# Sequence changes in a minibinder against a Wzt C-terminal domain-containing protein

The target is a Wzt C-terminal domain-containing protein from Flavobacteriaceae.

Target sequence, possibly a single domain of the protein: MTNTLNIKKADNQLILIAYQWSKSYEICNVKYAGDIDLKIDIKEGEYTGPVKVKGTVPSNPQTVNLPKGDYTLVYVGLNWGGPYNFEFEFNKKKYELLNDPNKPLVGAIWSLGNDSISFNVIKETSTVV

Starting binder sequence: LREKTRRLRRMVEKLYSETKNPMISNFLKLAFIFIDYVENGKVDEADAALVKLQAIHRVLKENYPDQVGEEYDEAMKLMREVMVEAREEALRN

This is the structural model for those sequences.
Amino acid sequence: MTNTLNIKKADNQLILIAYQWSKSYEICNVKYAGDIDLKIDIKEGEYTGPVKVKGTVPSNPQTVNLPKGDYTLVYVGLNWGGPYNFEFEFNKKKYELLNDPNKPLVGAIWSLGNDSISFNVIKETSTVV
Amino acid sequence: LREKTRRLRRMVEKLYSETKNPMISNFLKLAFIFIDYVENGKVDEADAALVKLQAIHRVLKENYPDQVGEEYDEAMKLMREVMVEAREEALRN
Repeated sequence: MTNTLNIKKADNQLILIAYQWSKSYEICNVKYAGDIDLKIDIKEGEYTGPVKVKGTVPSNPQTVNLPKGDYTLVYVGLNWGGPYNFEFEFNKKKYELLNDPNKPLVGAIWSLGNDSISFNVIKETSTVV
Repeated sequence: LREKTRRLRRMVEKLYSETKNPMISNFLKLAFIFIDYVENGKVDEADAALVKLQAIHRVLKENYPDQVGEEYDEAMKLMREVMVEAREEALRN
């Protein structure tokens, strides 16, 4: 089963991290001021490192491998100044924090109290009879 | 665990009083929340906060190397020690 991530806004910087127990794996670290369509598939395998975007956004789907197991996905949106806009979909569920001009926030503004997202990475062997 | 958590709180309070950088003070607010989770036995929430703190610390150190120095490294190390001990204590209950 493939977990799917689609990053749509990462202004100024959006970091997604999968963790299990005492180990964490960065999935992506994206800096981009406009709208994007960055697709990342999370597959079972030896960890391949994060997708990093600083400028050119890959047009084709990217892959991040994780060892099999149960994970929690956490996310951090950072604003270095100015307007902020964060949006991603994970397994077809949308998560967003969009700019409020009445709340000019700076720092790791999308980190406190945001959702804990559970998922698993499994090997497709459970249906063998 | 209580003694290390109290020492950690004093370190974070000192750092918070010293910084004028809002990116860093925002990070330290999350550190206080981590400590509160540990003190209240909310180990899953504390673990998630620590994962975020580690990522933010790395980014801040890259961007403000003169402001995010050895004391921040020591604080992060102590947070990791506190997290391990908090998890161990929760498993005994």

All structures and effects on binding described here are computed predictions, not measurements.

Step 1. With methionine in place of Lys52 and leucine in place of Arg58, both in helix 3, the binder scores below the starting sequence, which remains the parent. Met52 still lies against target Val74, Val76 and Ser111 and reaches Leu112, but lacks the lysine's hydrogen bond to the Ser111 backbone. Leu58 gives up the salt bridge to target Glu26. Either polar loss could be responsible, and a new salt bridge between binder Glu62 and target Lys54 apparently does not compensate.

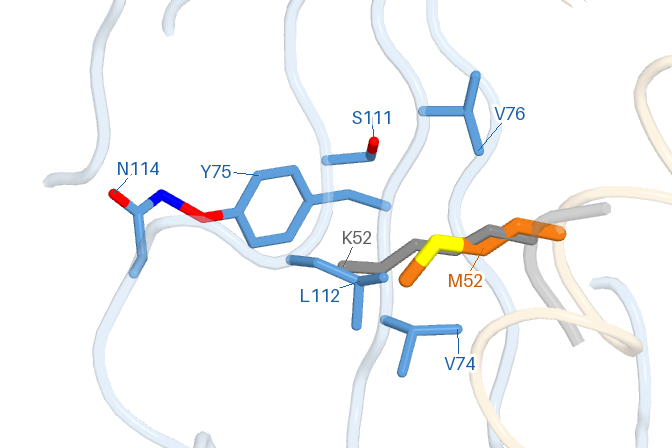
Methionine (orange) in place of binder Lys52 (gray), with target residues including Val74, Val76, Ser111 and Leu112 in blue. Each close-up shows one of several predicted models, with close polar atoms joined by dashes; the text counts only contacts that most of the models share.

Step 2. Glutamine in place of Val59, in helix 3, increases predicted affinity. Valine makes only nonpolar contacts, with target Leu78 and Trp80. The longer glutamine keeps these, extends to target Ile15 and forms a hydrogen bond with Gln13. It probably suits the site because its methylene groups can cover a hydrophobic patch while its amide finds a polar partner. The change is carried forward.

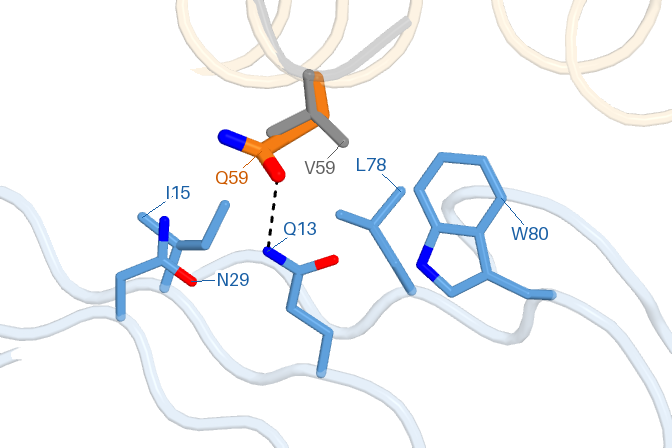
Glutamine in place of Val59, with target Gln13, Ile15, Leu78 and Trp80.

Step 3. Glycine in place of Val51 and asparagine in place of Gln59, both in helix 3, give a much poorer predicted binder. The complex cannot be modelled reliably, so the new contacts are unknown. Glycine removes the side chain that rests on target Ile17 and Tyr19 and may loosen the helix, while asparagine may be too short to reach target Gln13. These effects cannot be separated, and neither change is kept.

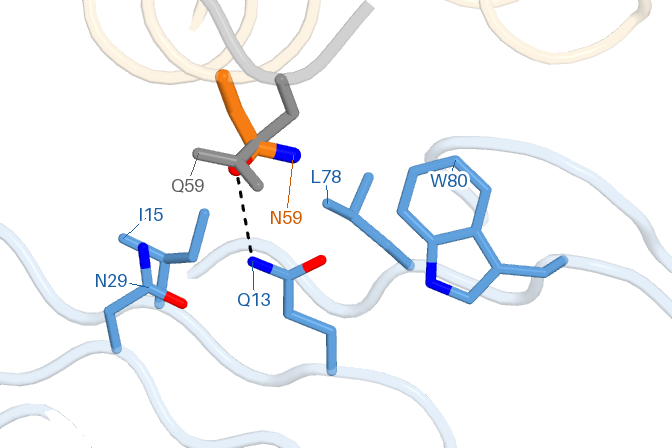
Asparagine in place of Gln59, with target Gln13, Ile15, Leu78 and Trp80.

Step 4. Leucine in place of Asn26 (helix 2), together with lysine in place of Arg87 (helix 4), is predicted to be harmful. Leu26 meets target Gly107 and Ile109 but cannot reproduce the asparagine's hydrogen bond to the Ala108 backbone. Lys87 only grazes target Trp21, against which the arginine lies. Among other shifts, binder Ile33 leaves target Leu112, and binder Lys52 loses a hydrogen bond to target Asn114. Either change could account for the decline, and both are dropped.

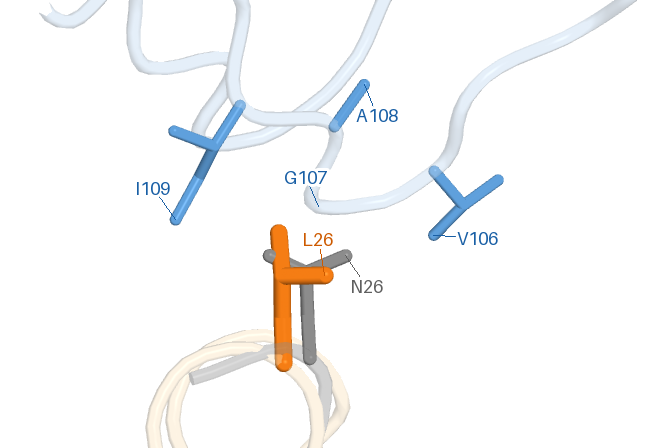
Leucine in place of Asn26, with target Gly107, Ala108 and Ile109.

Step 5. Predicted affinity decreases with glycine in place of Met23, in helix 2. The methionine spans two target loops, touching Asn79 and Trp80 in one and Val106 and Gly107 in the other. Glycine retains only faint contact with the second loop, and binder Asn26 also parts from target Gly107. The likely cost is unfilled space between the loops, perhaps with a less stable helix. Met23 stays.

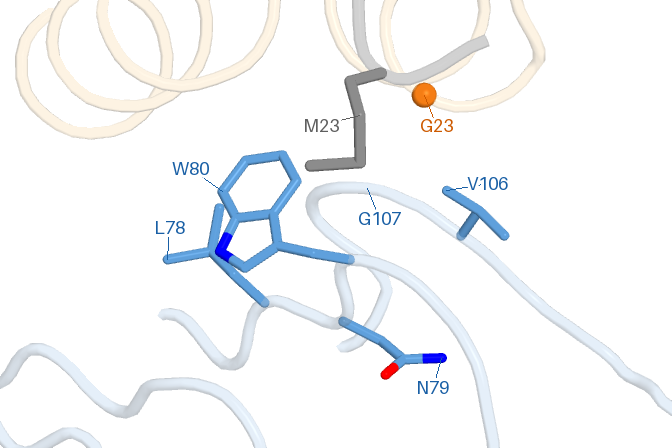
Glycine in place of Met23, with target Asn79, Trp80, Val106 and Gly107.

Step 6. The variant with phenylalanine in place of Leu60, in helix 3, scores below the parent sequence. Both side chains contact target Trp80, so the aromatic ring brings no new partner, while binder Asn26 loses its contact with target Gly107. The larger, stiffer side chain may shift the binder's seating, although the contacts offer only a partial explanation. Leucine is retained.

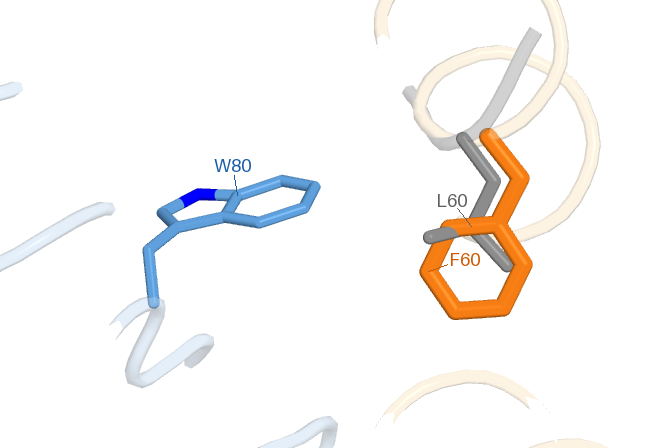
Phenylalanine in place of Leu60, with target Trp80.

Step 7. Tyrosine in place of Asn26, in helix 2, is predicted to be helpful. The asparagine touches target Gly107 and hydrogen-bonds to the Ala108 backbone. Tyrosine forfeits that bond but lies along target Gly107, Ala108, Ile109 and Leu112. Broad coverage of this largely nonpolar loop appears to outweigh both the lost bond and the withdrawal of binder Ile56 and Gln59 from target Leu78. The leucine of step 4 covers less of the same loop. Tyr26 joins Gln59 in the parent sequence.

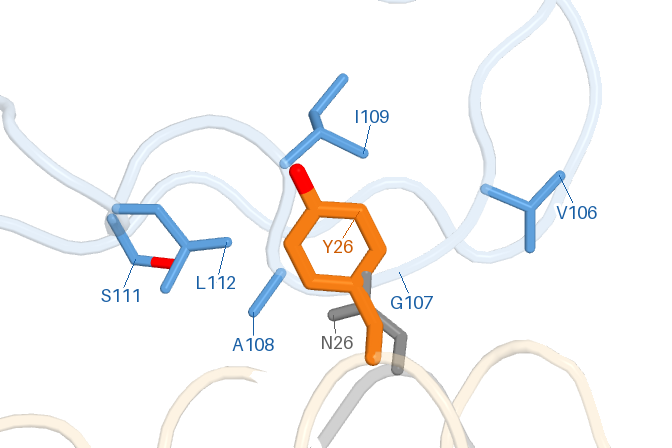
Tyrosine in place of Asn26, with target Gly107, Ala108, Ile109 and Leu112.

Step 8. Glutamine in place of Lys52, in helix 3, yields a poorer predicted binder. It preserves the lysine's contacts with target Val74, Val76 and Ser111, along with the hydrogen bonds to Asn114 and the Ser111 backbone. It even adds contact with target Leu112 and a bond to the Tyr75 backbone. Meanwhile, target Tyr19 exchanges contact with binder Ala48 for a hydrogen bond with binder Asp47. These contacts do not explain the decline, though the positive charge may matter. Lys52 is kept.

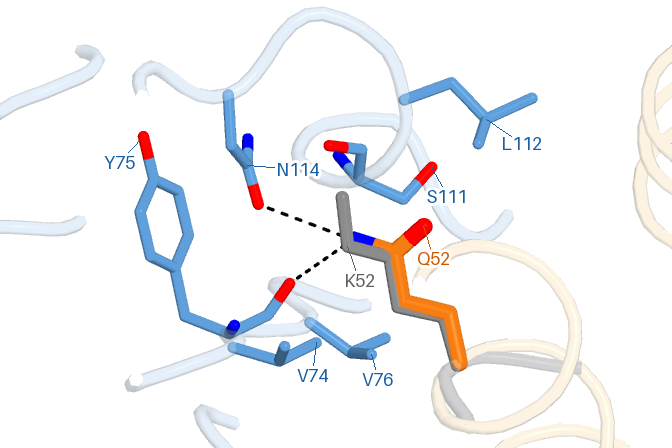
Glutamine in place of Lys52, with target Val74, Tyr75, Val76, Ser111 and Asn114.

Step 9. With phenylalanine in place of Met23 (helix 2) and methionine in place of Lys52 (helix 3), predicted affinity decreases sharply. No dependable binding arrangement emerges, so any explanation rests on the parent's contacts. A rigid ring may fit badly between target Trp80 and Val106, and methionine cannot donate the lysine's hydrogen bonds to target Ser111 and Asn114. The share of each change is unknown, and both are discarded.

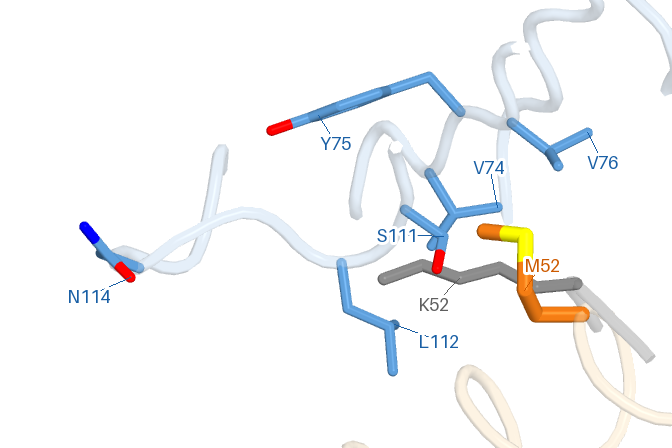
Methionine in place of Lys52, with target Val74, Val76, Ser111 and Asn114.

Step 10. Asparagine in place of Tyr26 (helix 2) and glutamine in place of Asp47 (helix 3) together score about level with the parent sequence. Asn26 recovers its hydrogen bond to the target Ala108 backbone but leaves Ile109 and Leu112. Whereas Asp47 touches only target Tyr19, Gln47 also reaches Trp21 and hydrogen-bonds to its backbone. Given step 7, a gain at position 47 plausibly offsets a loss at position 26. The parent sequence is unchanged.

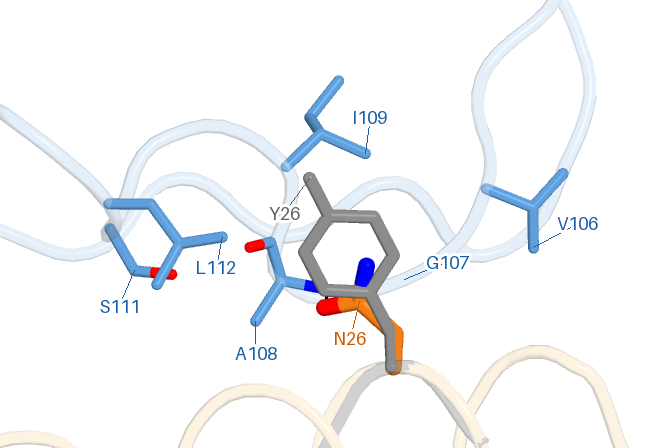
Asparagine in place of Tyr26, with target Gly107, Ala108, Ile109 and Leu112.

Step 11. Methionine in place of Ala48, in helix 3, is predicted to be harmless but of no benefit. Alanine contacts only target Tyr19, while methionine extends to Thr72, Val74 and Asp115 as well. Binder Asp47 gains hydrogen bonds to target Tyr19 and the Ser22 backbone, and binder Val51 trades target Val74 for Ser24. The methionine may partly take over surface that its neighbour already covers, so a longer reach need not mean a better fit. Ala48 remains.

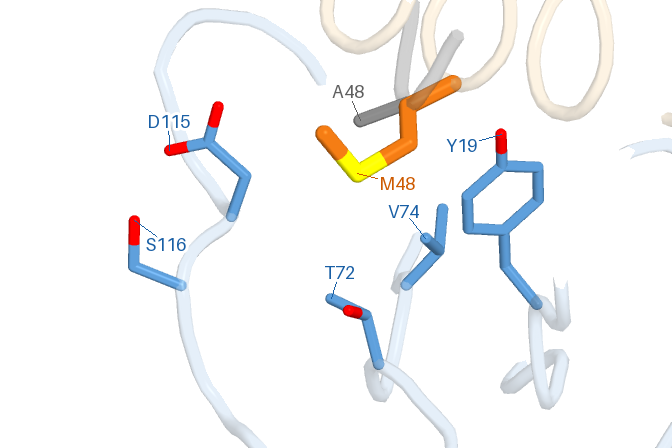
Methionine in place of Ala48, with target Tyr19, Thr72, Val74 and Asp115.

Step 12. A binder with histidine in place of both Leu30 (helix 2) and Arg87 (helix 4) scores far below the parent sequence. Each position keeps its target partner, Leu112 and Trp21 respectively. However, the polar imidazole is probably a poorer match than leucine for Leu112, and may cover Trp21 less well than the long arginine. Among several shifts elsewhere, binder Lys52 loses its hydrogen bond to target Asn114. Neither histidine can be singled out, and neither is adopted.

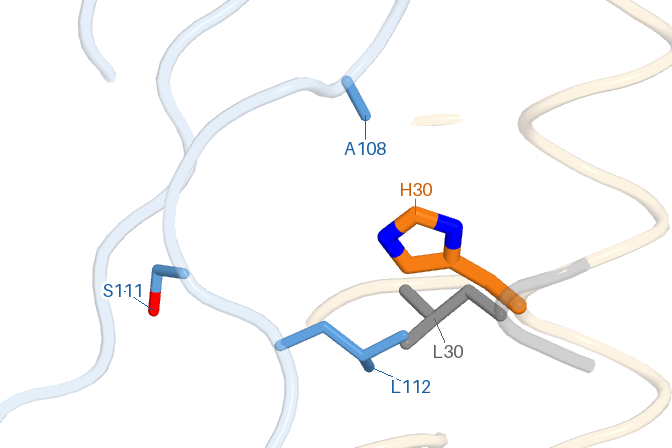
Histidine in place of Leu30, with target Ala108, Ser111 and Leu112.

Step 13. Tryptophan in place of Met23, in helix 2, is predicted to be very harmful. The indole touches all of the methionine's target partners and adds Leu78, but binder Tyr26 loses target Gly107 and binder Leu60 loses target Trp80. This suggests that the bulky ring wedges neighbouring parts of the interface apart. Alongside the glycine and phenylalanine variants, it points to a space suited to a flexible side chain of moderate size. Methionine is retained.

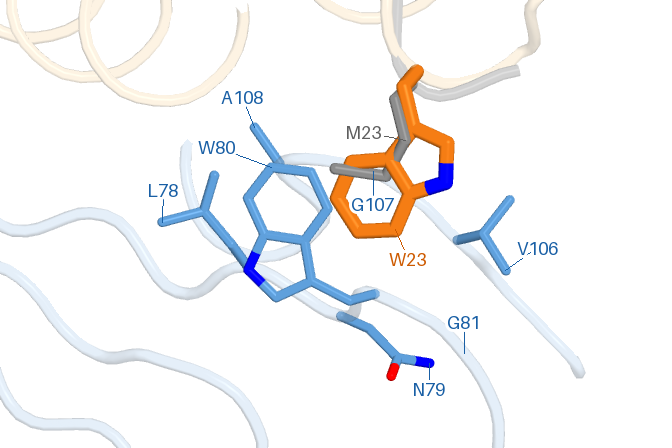
Tryptophan in place of Met23, with target Leu78, Asn79, Trp80, Val106 and Gly107.

Step 14. Alanine in place of Leu91, in helix 4, leaves predicted affinity essentially unchanged. Neither residue makes lasting contact with the target, and both are well suited to a helix, which probably explains the tolerance. The change is not carried forward.

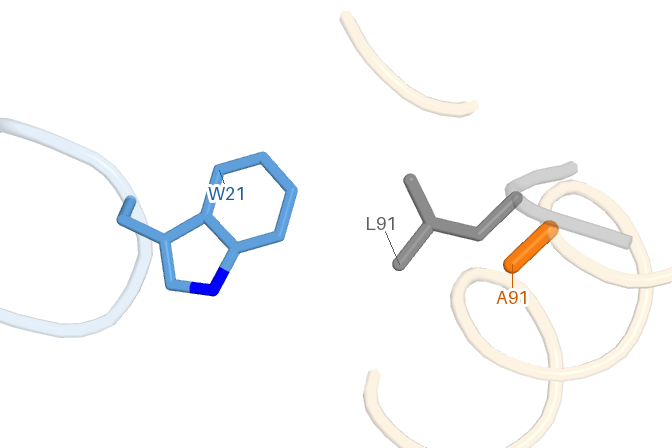
Alanine in place of Leu91, with target Trp21.

Step 15. Methionine in place of Asp47 (helix 3) and valine in place of Ala75 (helix 4) produce a better predicted binder. Met47 keeps the contact with target Tyr19 and adds Trp21, replacing a carboxylate with a pliable nonpolar chain beside these aromatic rings. Binder Met83 also meets target Trp21, while binder Ala48 leaves target Tyr19. Binder position 75 has no persistent target contact before or after. The contacts suggest a role for Met47, but neither change is tested alone, and both enter the parent sequence.

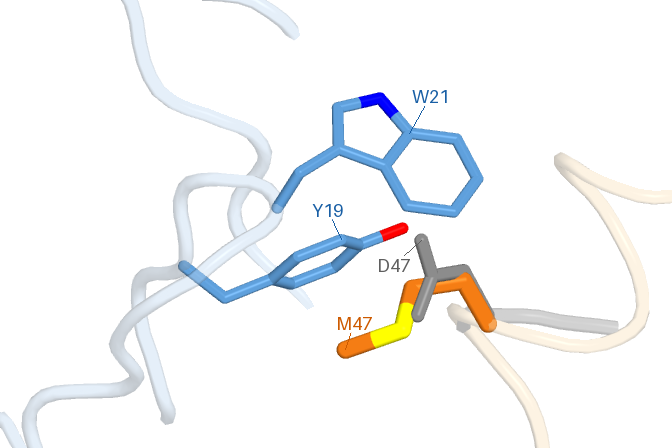
Methionine in place of Asp47, with target Tyr19 and Trp21.

Step 16. Leucine in place of Asn63, in helix 3, greatly decreases predicted affinity. Like the asparagine, it touches target Trp80, but binder Gln59 and Leu60 both lose contact with that ring, and binder Met23 separates from target Asn79. Leucine seems to disturb the cluster around Trp80, despite being the more hydrophobic partner for it. Asn63 stays.

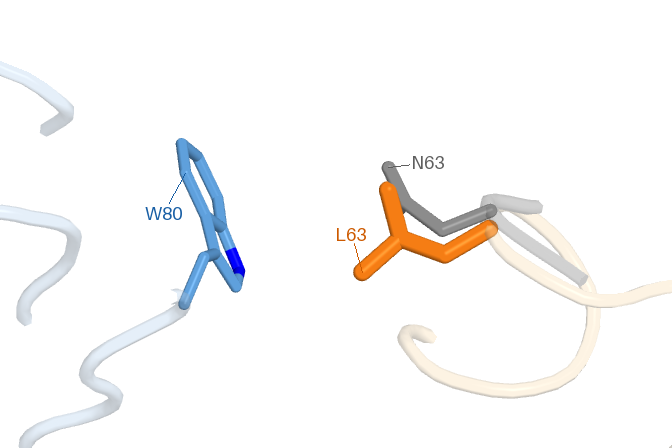
Leucine in place of Asn63, with target Trp80.

Step 17. With leucine in place of Thr5, in helix 1, the binder scores about the same as the parent sequence. Neither side chain consistently engages the target, so the added hydrophobic surface presumably has nothing to contribute to the interface. Threonine is kept.

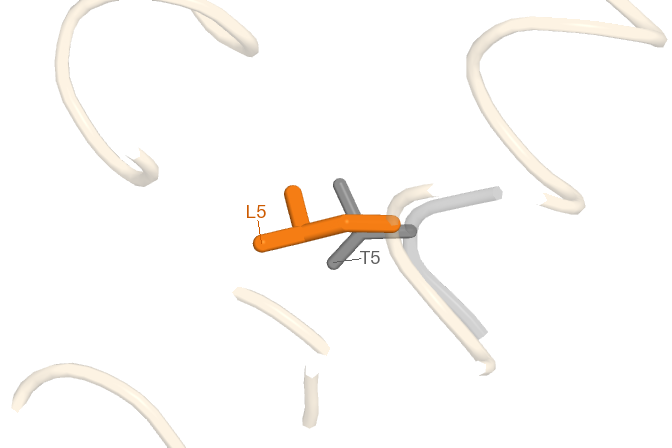
Leucine in place of Thr5, with no target residue near enough to be shown.

Step 18. Histidine in place of Ile33, in helix 2, is predicted to be harmless, with no clear gain. Both residues sit against target Leu112, and the other contacts hold. This position may lie toward the rim of the interface, where a polar ring can remain partly in water. The change is not adopted.

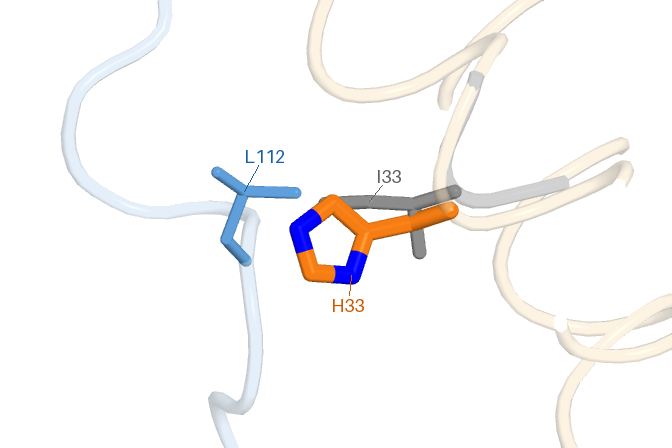
Histidine in place of Ile33, with target Leu112.

The best design is that of step 15, a far better predicted binder than the starting sequence, with a confidently modelled interface. It carries tyrosine in place of Asn26, methionine in place of Asp47, glutamine in place of Val59 and valine in place of Ala75.

Final binder sequence: LREKTRRLRRMVEKLYSETKNPMISYFLKLAFIFIDYVENGKVDEAMAALVKLQAIHRQLKENYPDQVGEEYDEVMKLMREVMVEAREEALRN

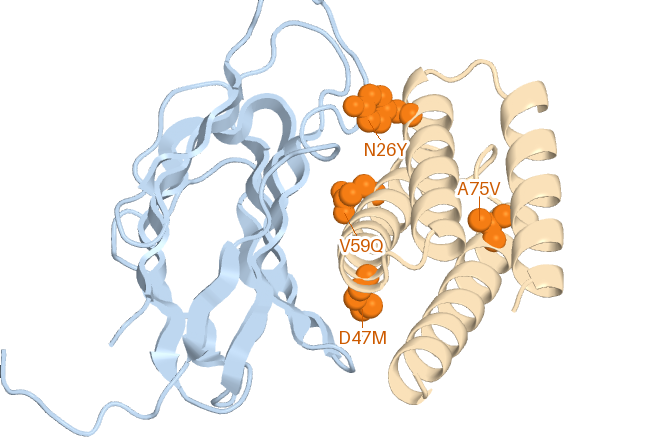
The final complex, with the target in pale blue, the binder in pale orange and side chains that differ from the start as orange spheres.

The predictions favor a binder that covers the target's nonpolar strands and loops with helices 2 and 3 while keeping selected polar contacts. In helix 2, they favor a flexible methionine at position 23, between target Trp80 and Val106, and a broad tyrosine ring at 26, along the target loop from Gly107 to Leu112. Leucine is the safer choice at 30, whereas 33 tolerates histidine.

In helix 3, the preferred residues are lysine at 52, hydrogen-bonded to target Ser111 and Asn114, and glutamine at 59, long enough to reach target Gln13. Binder Leu60 and Asn63 complete the cluster around target Trp80. Paired changes suggest, less firmly, a long uncharged side chain at 47 beside target Tyr19 and Trp21, valine at 51 against target Ile17, and arginine at 87 in helix 4 against target Trp21.

The predictions argue against glycine or large rings at binder position 23, methionine or glutamine at 52, phenylalanine at 60 and leucine at 63. Single changes away from the interface make little difference. At the interface, extra contacts alone are not enough: the favored side chains match the local chemistry and leave their neighbours seated on target Trp80 and Gly107.